The target is an MmcQ-like protein from Verrucomicrobiota. Its site is a surface of strands bordered by aromatic loops and a short helical stretch.

Target sequence: MHLRALRQFALSLPRARVSEQWGGLAFKVEEKVFLFVSLDGEIIEAVVFKCTPDEFAELTDIDGITQAPYFAKRHWVRVADLLALPATSLQQRIRRSYDLVVAKLPKKVQASIRSAADHG

Starting sequence of the 70-residue minibinder: SLEELRRRFEEAKRRGRELLRRIKEAGSPTPEEVAEARRLGEAISELADEIGSEDDIELRFMLAVVVLKN

Predicted complex (target, then binder):
């Protein structure tokens, strides 16, 4: 998956925003990161996202996918070899990360996000 | 105590942000700065888990990038 396609998908999620930080892109909903993309120029070096505990155990068994440094207890993975995940699988994982992050927000905020997604 | 943990957490975050600012101004980290980024990342992560805070996630990502790229 190329950077343009990944960026477009991540920003399609309700109220998603992006900031440039340290040669990478931090994608956020309500100021909470759900996806980090490490770049070497315009080349994706790695993607980092949140998993369920089962997903974390499954993914970290794959060559090219490890726990994210400092985040093992939070079930975040780092995908250094994007060939380890097909583009559609990566999109599903990013959406799940987004959903996991949103689920931890206050219920009032979650309702606001759903309202924006339905109509704006 | 929870108050002590929160004070340590805020101080570790302050040091981490300051370190990242210095590295950005210099263009690259020194070996000593990479070692400090590793220590701060570990300390911030441990304190955040004890407190139950997620406000540090972006800072932890930035410190991890320093460690991984150097």
């Amino acid at each position: 998956m190329h950077l343009r396609a990944l960026r477009q998908f991540a920003l399609s999620l309700p109220r998603a925003r992006v900031s440039e930080q340290w040669g990478g892109l931090a994608f956020k909903v309500e100021e909470k990161v759900f996806l980090f993309v490490s770049l070497d120029g315009e080349i994706i070096e790695a993607v980092v996202f949140k998993c369920t505990p089962d997903e974390f155990a499954e993914l970290t068994d794959i060559d090219g996918i490890t726990q994210a440094p400092y985040f093992a207890k939070r079930h975040w993975v780092r995908v250094a070899d994007l060939l380890a995940l097909p583009a559609t699988s990566l999109q599903q994982r990013i959406r799940r990360s987004y959903d996991l992050v949103v689920a931890k927000l206050p219920k009032k905020v979650q309702a606001s996000i759903r309202s924006a997604a339905d109509h704006g | 105590s929870l108050e002590e943990l929160r004070r340590r957490f805020e101080e570790a975050k302050r040091r981490g942000r300051e370190l990242l600012r210095r590295i950005k101004e210099a263009g690259s980290p020194t070996p000593e700065e990479v070692a400090e980024a590793r220590r701060l990342g570990e300390a911030i992560s441990e304190l955040a888990d004890e407190i139950g805070s997620e406000d540090d996630i972006e800072l932890r990502f930035m410190l991890a990038v320093v460690v991984l790229k150097n």

The binder's third helix lies across the strands near target F36, its first helix meets target W22, and its second meets target Y70 and R74. All structures and effects on binding described here are computed, not measured in a laboratory. Each mutant is made from the incumbent, the best design so far.

## Mutant 1

What do S45I and A48W do in helix 2? They are predicted to be deleterious. Binder S45 originally hydrogen-bonds to the backbone of target Y70, and binder A48 grazes target R74. The mutant cannot be placed reliably, so its contacts are unknown.

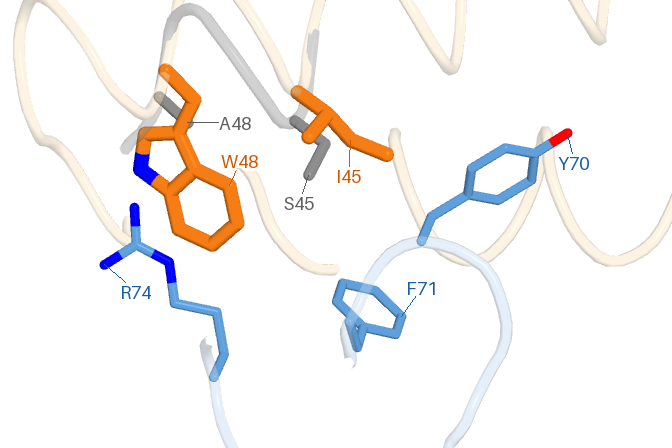
S45I and A48W near target Y70, F71 and R74, with old side chains gray, new ones orange and target residues blue. These views use one predicted model apiece and draw its polar contacts as dashes; the text counts only contacts that most of the models share.

## Mutant 2

How do two tyrosines, K24Y and K69Y, fare? The mutant is expected to be a weaker binder, and its position is uncertain. It gives up a helix 1 lysine resting on target W22 and a helix 3 lysine that forms a salt bridge with target E45.

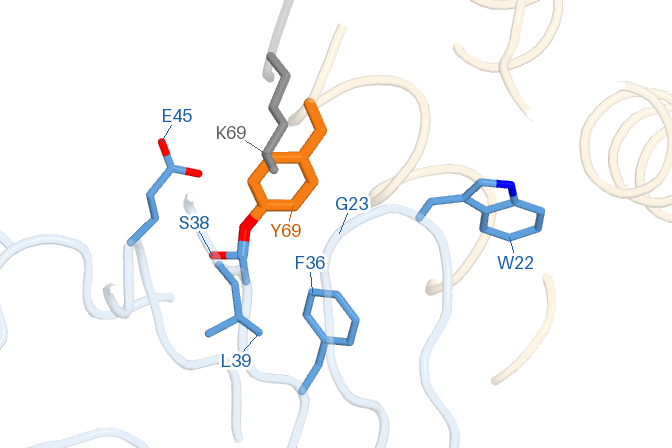
K69Y near target S38, L39 and E45.

## Mutant 3

What follows from R38I in helix 2 and D56Q in the next loop? Binding is predicted to be worse. Binder R38 only brushes target Y70, binder D56 has no lasting partner, and no dependable complex emerges, so contacts do not explain the loss.

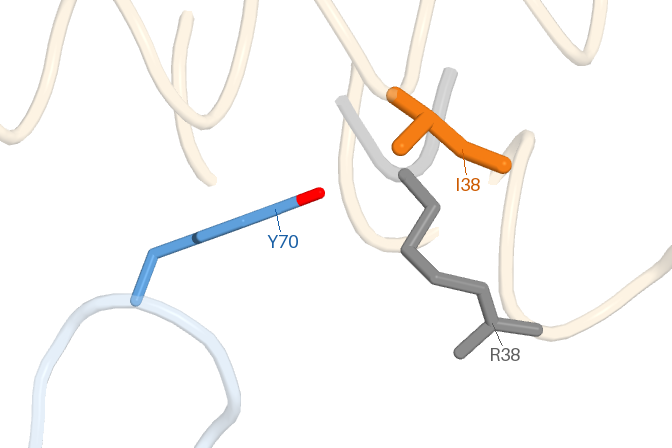
R38I beside target Y70.

## Mutant 4

What if A48W comes with E42V? This pair is inferior by the score, with no trustworthy placement. It replaces a helix 2 glutamate lying against target Y70. Both tryptophan mutants lose, hinting at limited room at binder position 48, though neither isolates that change.

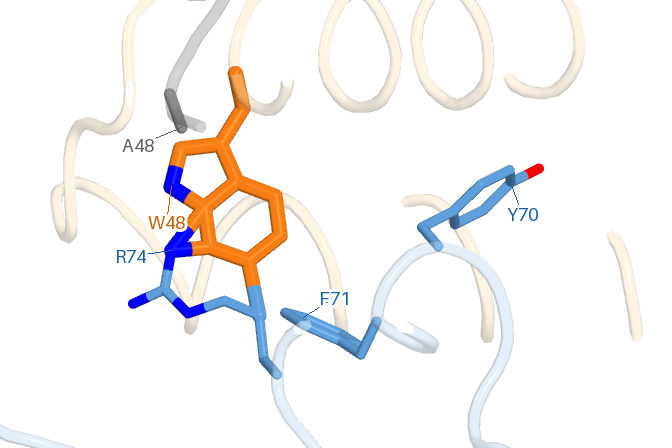
A48W near target Y70, F71 and R74.

## Mutant 5

How does the design respond to D55E and K69M? By the model, it is less likely to bind, and its arrangement is unresolved. The original residues form salt bridges with target K32 and E45, respectively. Glutamate keeps the charge needed for the first, whereas methionine cannot supply the second.

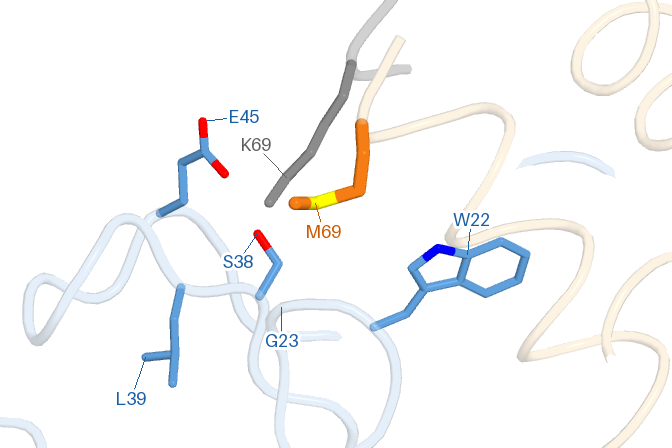
K69M near target L39 and E45.

## Mutant 6

What do two arginines, S45R and K69R, bring? They are predicted to be beneficial, and this mutant becomes the incumbent. Binder R45 loses serine's hydrogen bond but touches target A72 as well as Y70. Binder R69 preserves both the salt bridge to target E45 and a hydrogen bond to the target L39 backbone. Either change could be responsible.

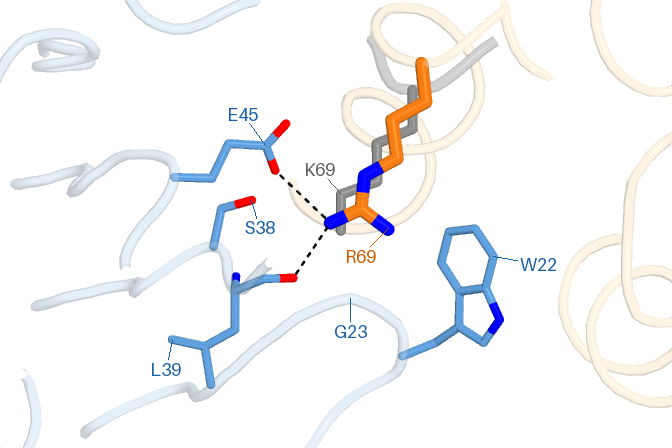
K69R near target G23, L39 and E45.

## Mutant 7

What happens when R45A and E54S shorten two side chains? The result is predicted to bind worse. Alanine still touches target Y70 but no longer A72. In the binder's loop, serine hydrogen-bonds to target K32, replacing a salt bridge to target K50 and contact with target R74. Lost reach may matter at either position.

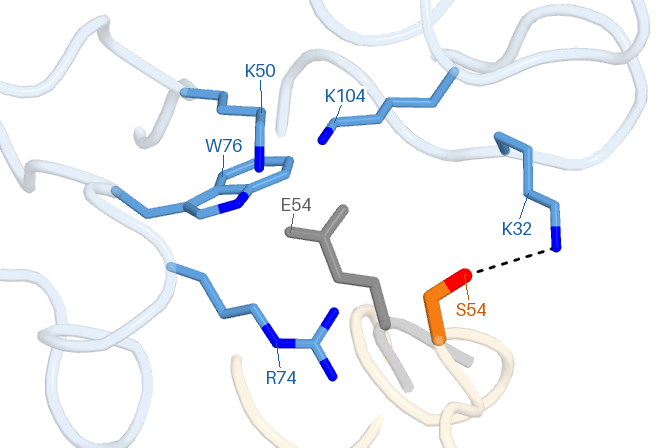
E54S near target K32, K50 and R74.

## Mutant 8

What does G41V do alone? It is expected to make a stronger binder and is carried forward. Glycine in helix 2 scarcely reaches target Y70, whereas valine rests against it. That nonpolar contact plausibly helps in this design, although contacts elsewhere also shift.

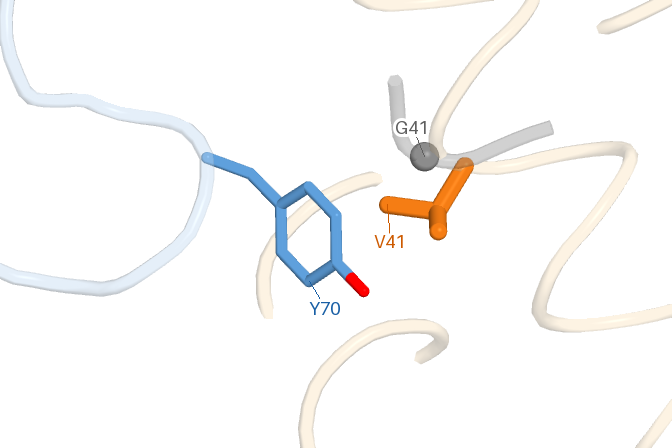
G41V beside target Y70.

## Mutant 9

How do K24E and R69K compare with the incumbent? Together they are predicted to be neutral, and neither is kept. Binder position 24 lets go of target W22, while helix 3 gains contacts with it. Lysine loses arginine's hydrogen bonds to the backbone of target G23 and L39 but retains the salt bridge to target E45, which may be the more important interaction.

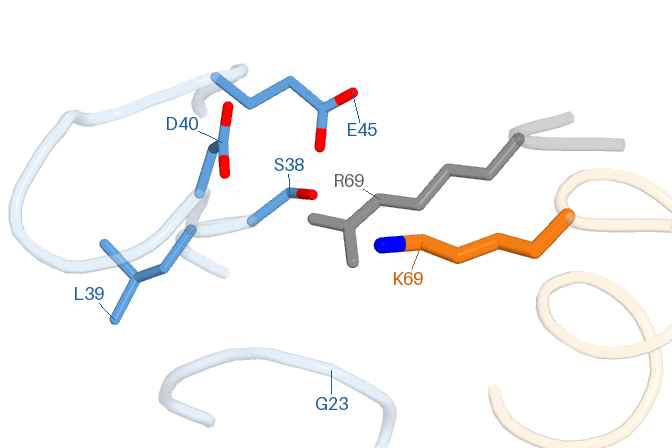
R69K near target G23, L39 and E45.

## Mutant 10

What is the effect of L20A with D55L? The mutant is inferior by the score. Binder position 20, in helix 1, has no stable target contact before or after. Leucine in the loop removes a salt bridge to target K32, a possible cause, though alanine could also loosen the binder's own fold.

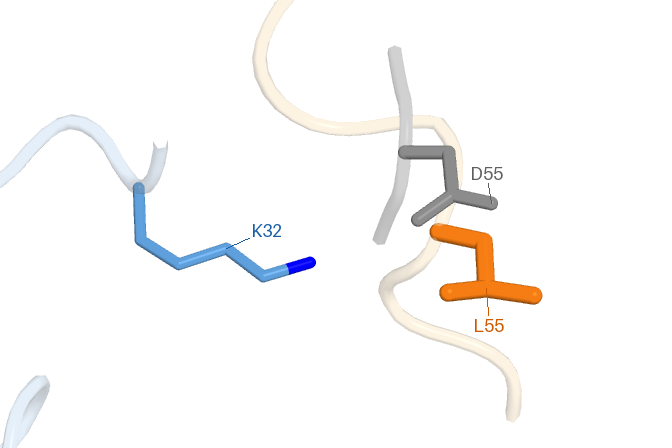
D55L beside target K32.

## Mutant 11

What comes of R60W and R69T in helix 3? Binding is predicted to be far worse, and the model finds no convincing fit. Binder R60 had lain against target Y70 and F71, hydrogen-bonding to the former's backbone, while binder R69 had held target G23, L39 and E45. Replacing both probably removes two anchors at once.

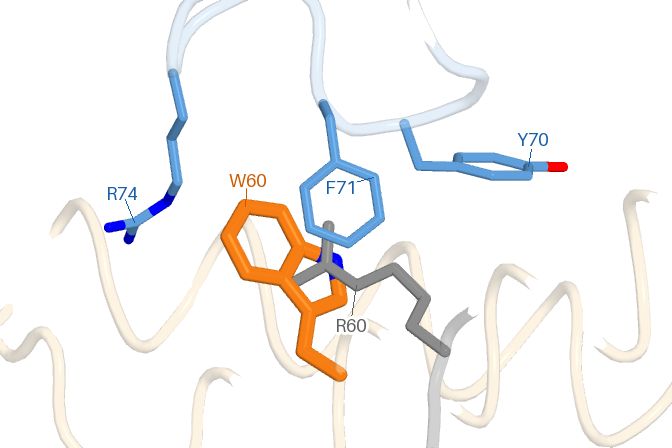
R60W near target Y70, F71 and R74.

## Mutant 12

How do R60N and L68H fare in the same helix? They are expected to give a weaker binder. The shorter asparagine still meets target F71 but loses both the packing and the hydrogen bond with target Y70. Histidine keeps leucine's contact with target P69, so suspicion falls on R60N, without proof.

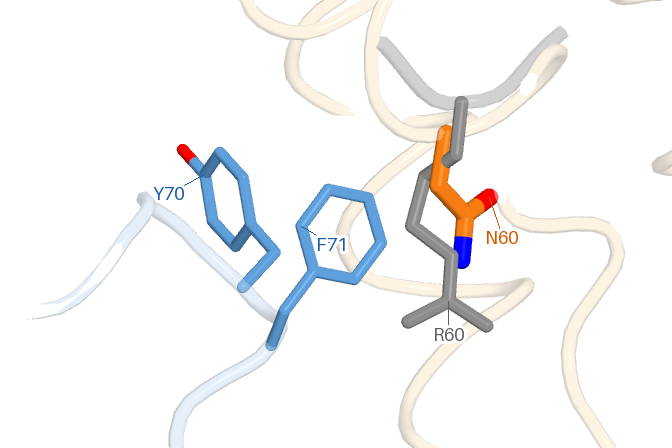
R60N beside target Y70 and F71.

## Mutant 13

What about R45Q with I57L? This mutant is superior by the score and becomes the incumbent. Glutamine stays against target Y70, and leucine, at the start of helix 3, keeps target F71 but leaves W76. Binder F61 shifts toward target S38, and binder M62 gains target W22. The helix may sit better, but the contacts offer no clear cause.

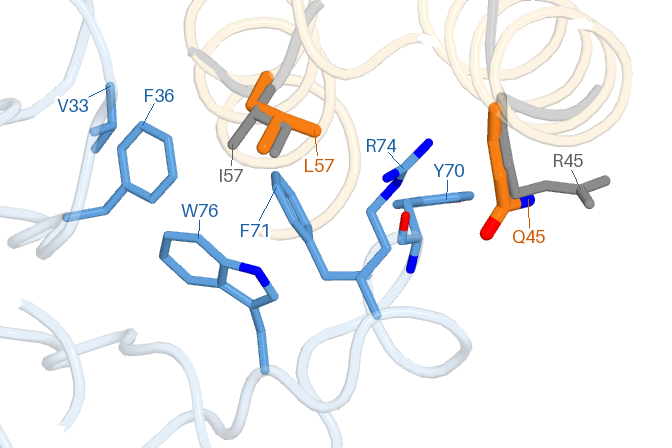
I57L and R45Q near target F36, Y70, F71 and W76.

## Mutant 14

What do two glycines, V41G and A48G, do in helix 2? The model finds the mutant more likely to bind, and both are kept. Binder position 41 again only skims target Y70, binder position 48 still grazes target R74, and binder E58 gains contact with target F36.

Glycine usually destabilizes helices, and valine helped earlier, so these contacts leave the gain largely unexplained. Perhaps A48G allows a seating in which valine is unnecessary.

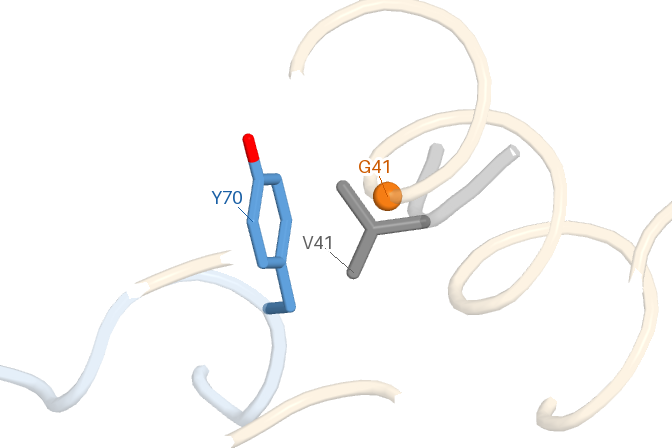
V41G beside target Y70.

## Mutant 15

What does R69Y do by itself? It is predicted to be strongly deleterious. Tyrosine touches target S38 and hydrogen-bonds to target R78, but the salt bridge to target E45 and the bonds to the target G23 and L39 backbone disappear. Since lysine is tolerated here, positive charge seems to be the main requirement.

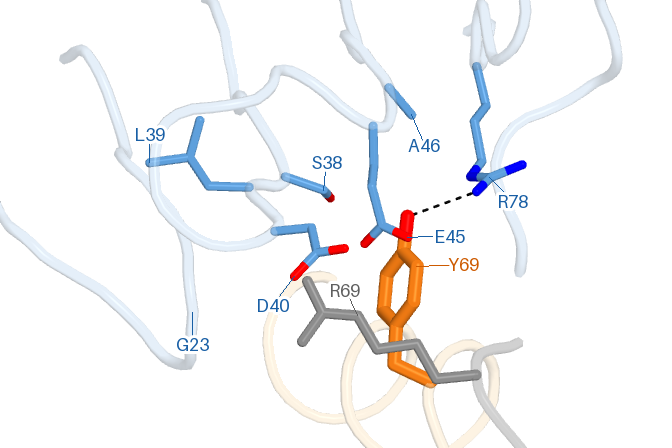
R69Y near target S38, L39, E45 and R78.

## Mutant 16

How does the incumbent take Q45S and L57E? The mutant is predicted to bind worse. Serine keeps target Y70 but lacks the hydrogen bond that glutamine now makes to the target F71 backbone. Glutamate gains a salt bridge to target R74 but loses leucine's current contact with target F36. The new ion pair may not repay the cost of putting charge on an aromatic patch.

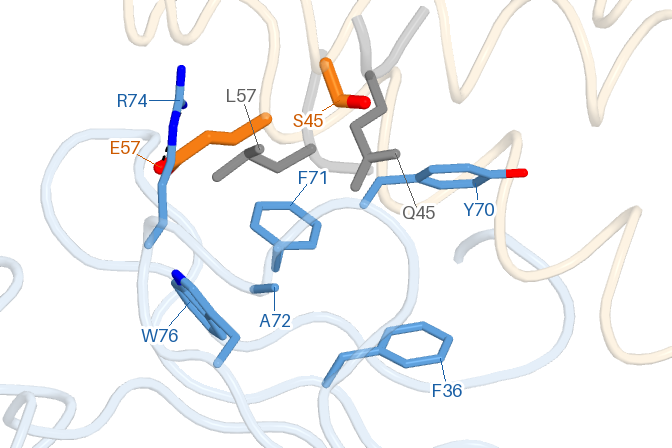
L57E and Q45S near target F36, Y70, F71 and R74.

## Mutant 17

What results from Q45Y and E58D? The mutant is expected to be a far weaker binder, with no reliable bound structure. In the incumbent, binder E58 pairs with target K28, hydrogen-bonds to target Q21 and lies against target V33 and F36. Aspartate may be too short for this, or tyrosine too bulky beside target Y70 and F71.

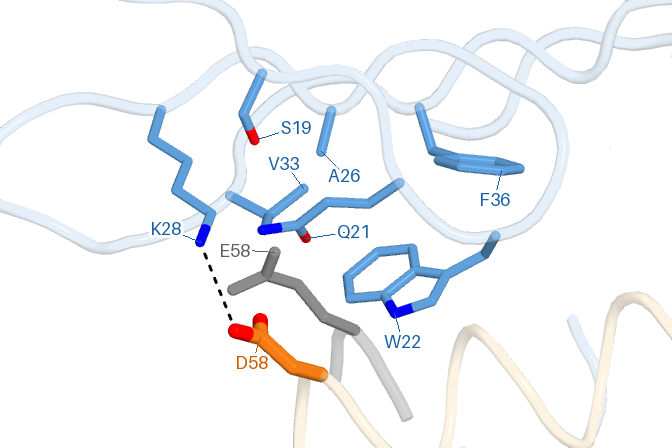
E58D near target Q21, K28, V33 and F36.

## The resulting design

Mutant 14 is the best overall. It differs from the start by S45Q, A48G, I57L and K69R, and is predicted to bind far better, with a confidently modelled interface.

Final sequence: SLEELRRRFEEAKRRGRELLRRIKEAGSPTPEEVAEARRLGEAIQELGDEIGSEDDLELRFMLAVVVLRN

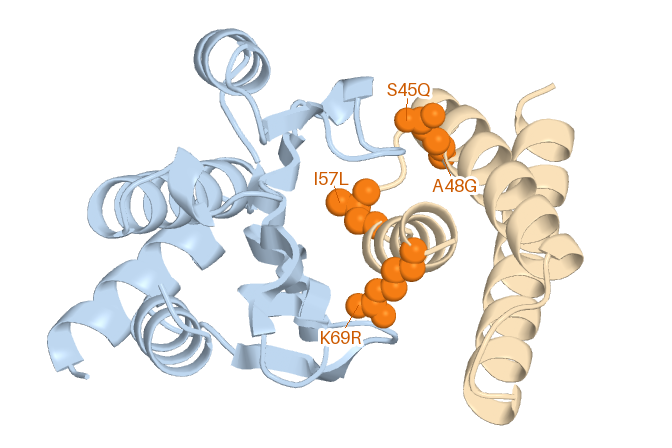
The whole final complex, with the target pale blue, the binder pale orange and side chains that differ from the start as orange spheres.

## What this target wants

The predictions most clearly favor a long, positive side chain at binder position 69, facing target E45. Lysine serves, and arginine can also bond to the backbone of target G23 and L39.

Paired changes give less certain support to the other preferences. In helix 3, these are leucine at 57 against target F36 and F71, glutamate at 58 reaching target Q21 and K28, and arginine at 60 along target Y70. In helix 2, they are glutamine at 45, bonding to the target F71 backbone, and a small residue at 48. Acidic residues in the connecting loop appear to suit the positive patch around target K32 and R74. Binder F61 and M62 cover target F36 and W22, respectively, though neither is varied.

The predictions argue against uncharged residues at binder position 69 and, more tentatively, against bulk at 48, charge at 57, and shorter side chains at 58 or 60. Every mutant that adds a tyrosine or tryptophan is predicted to bind worse, despite the site's own aromatic character.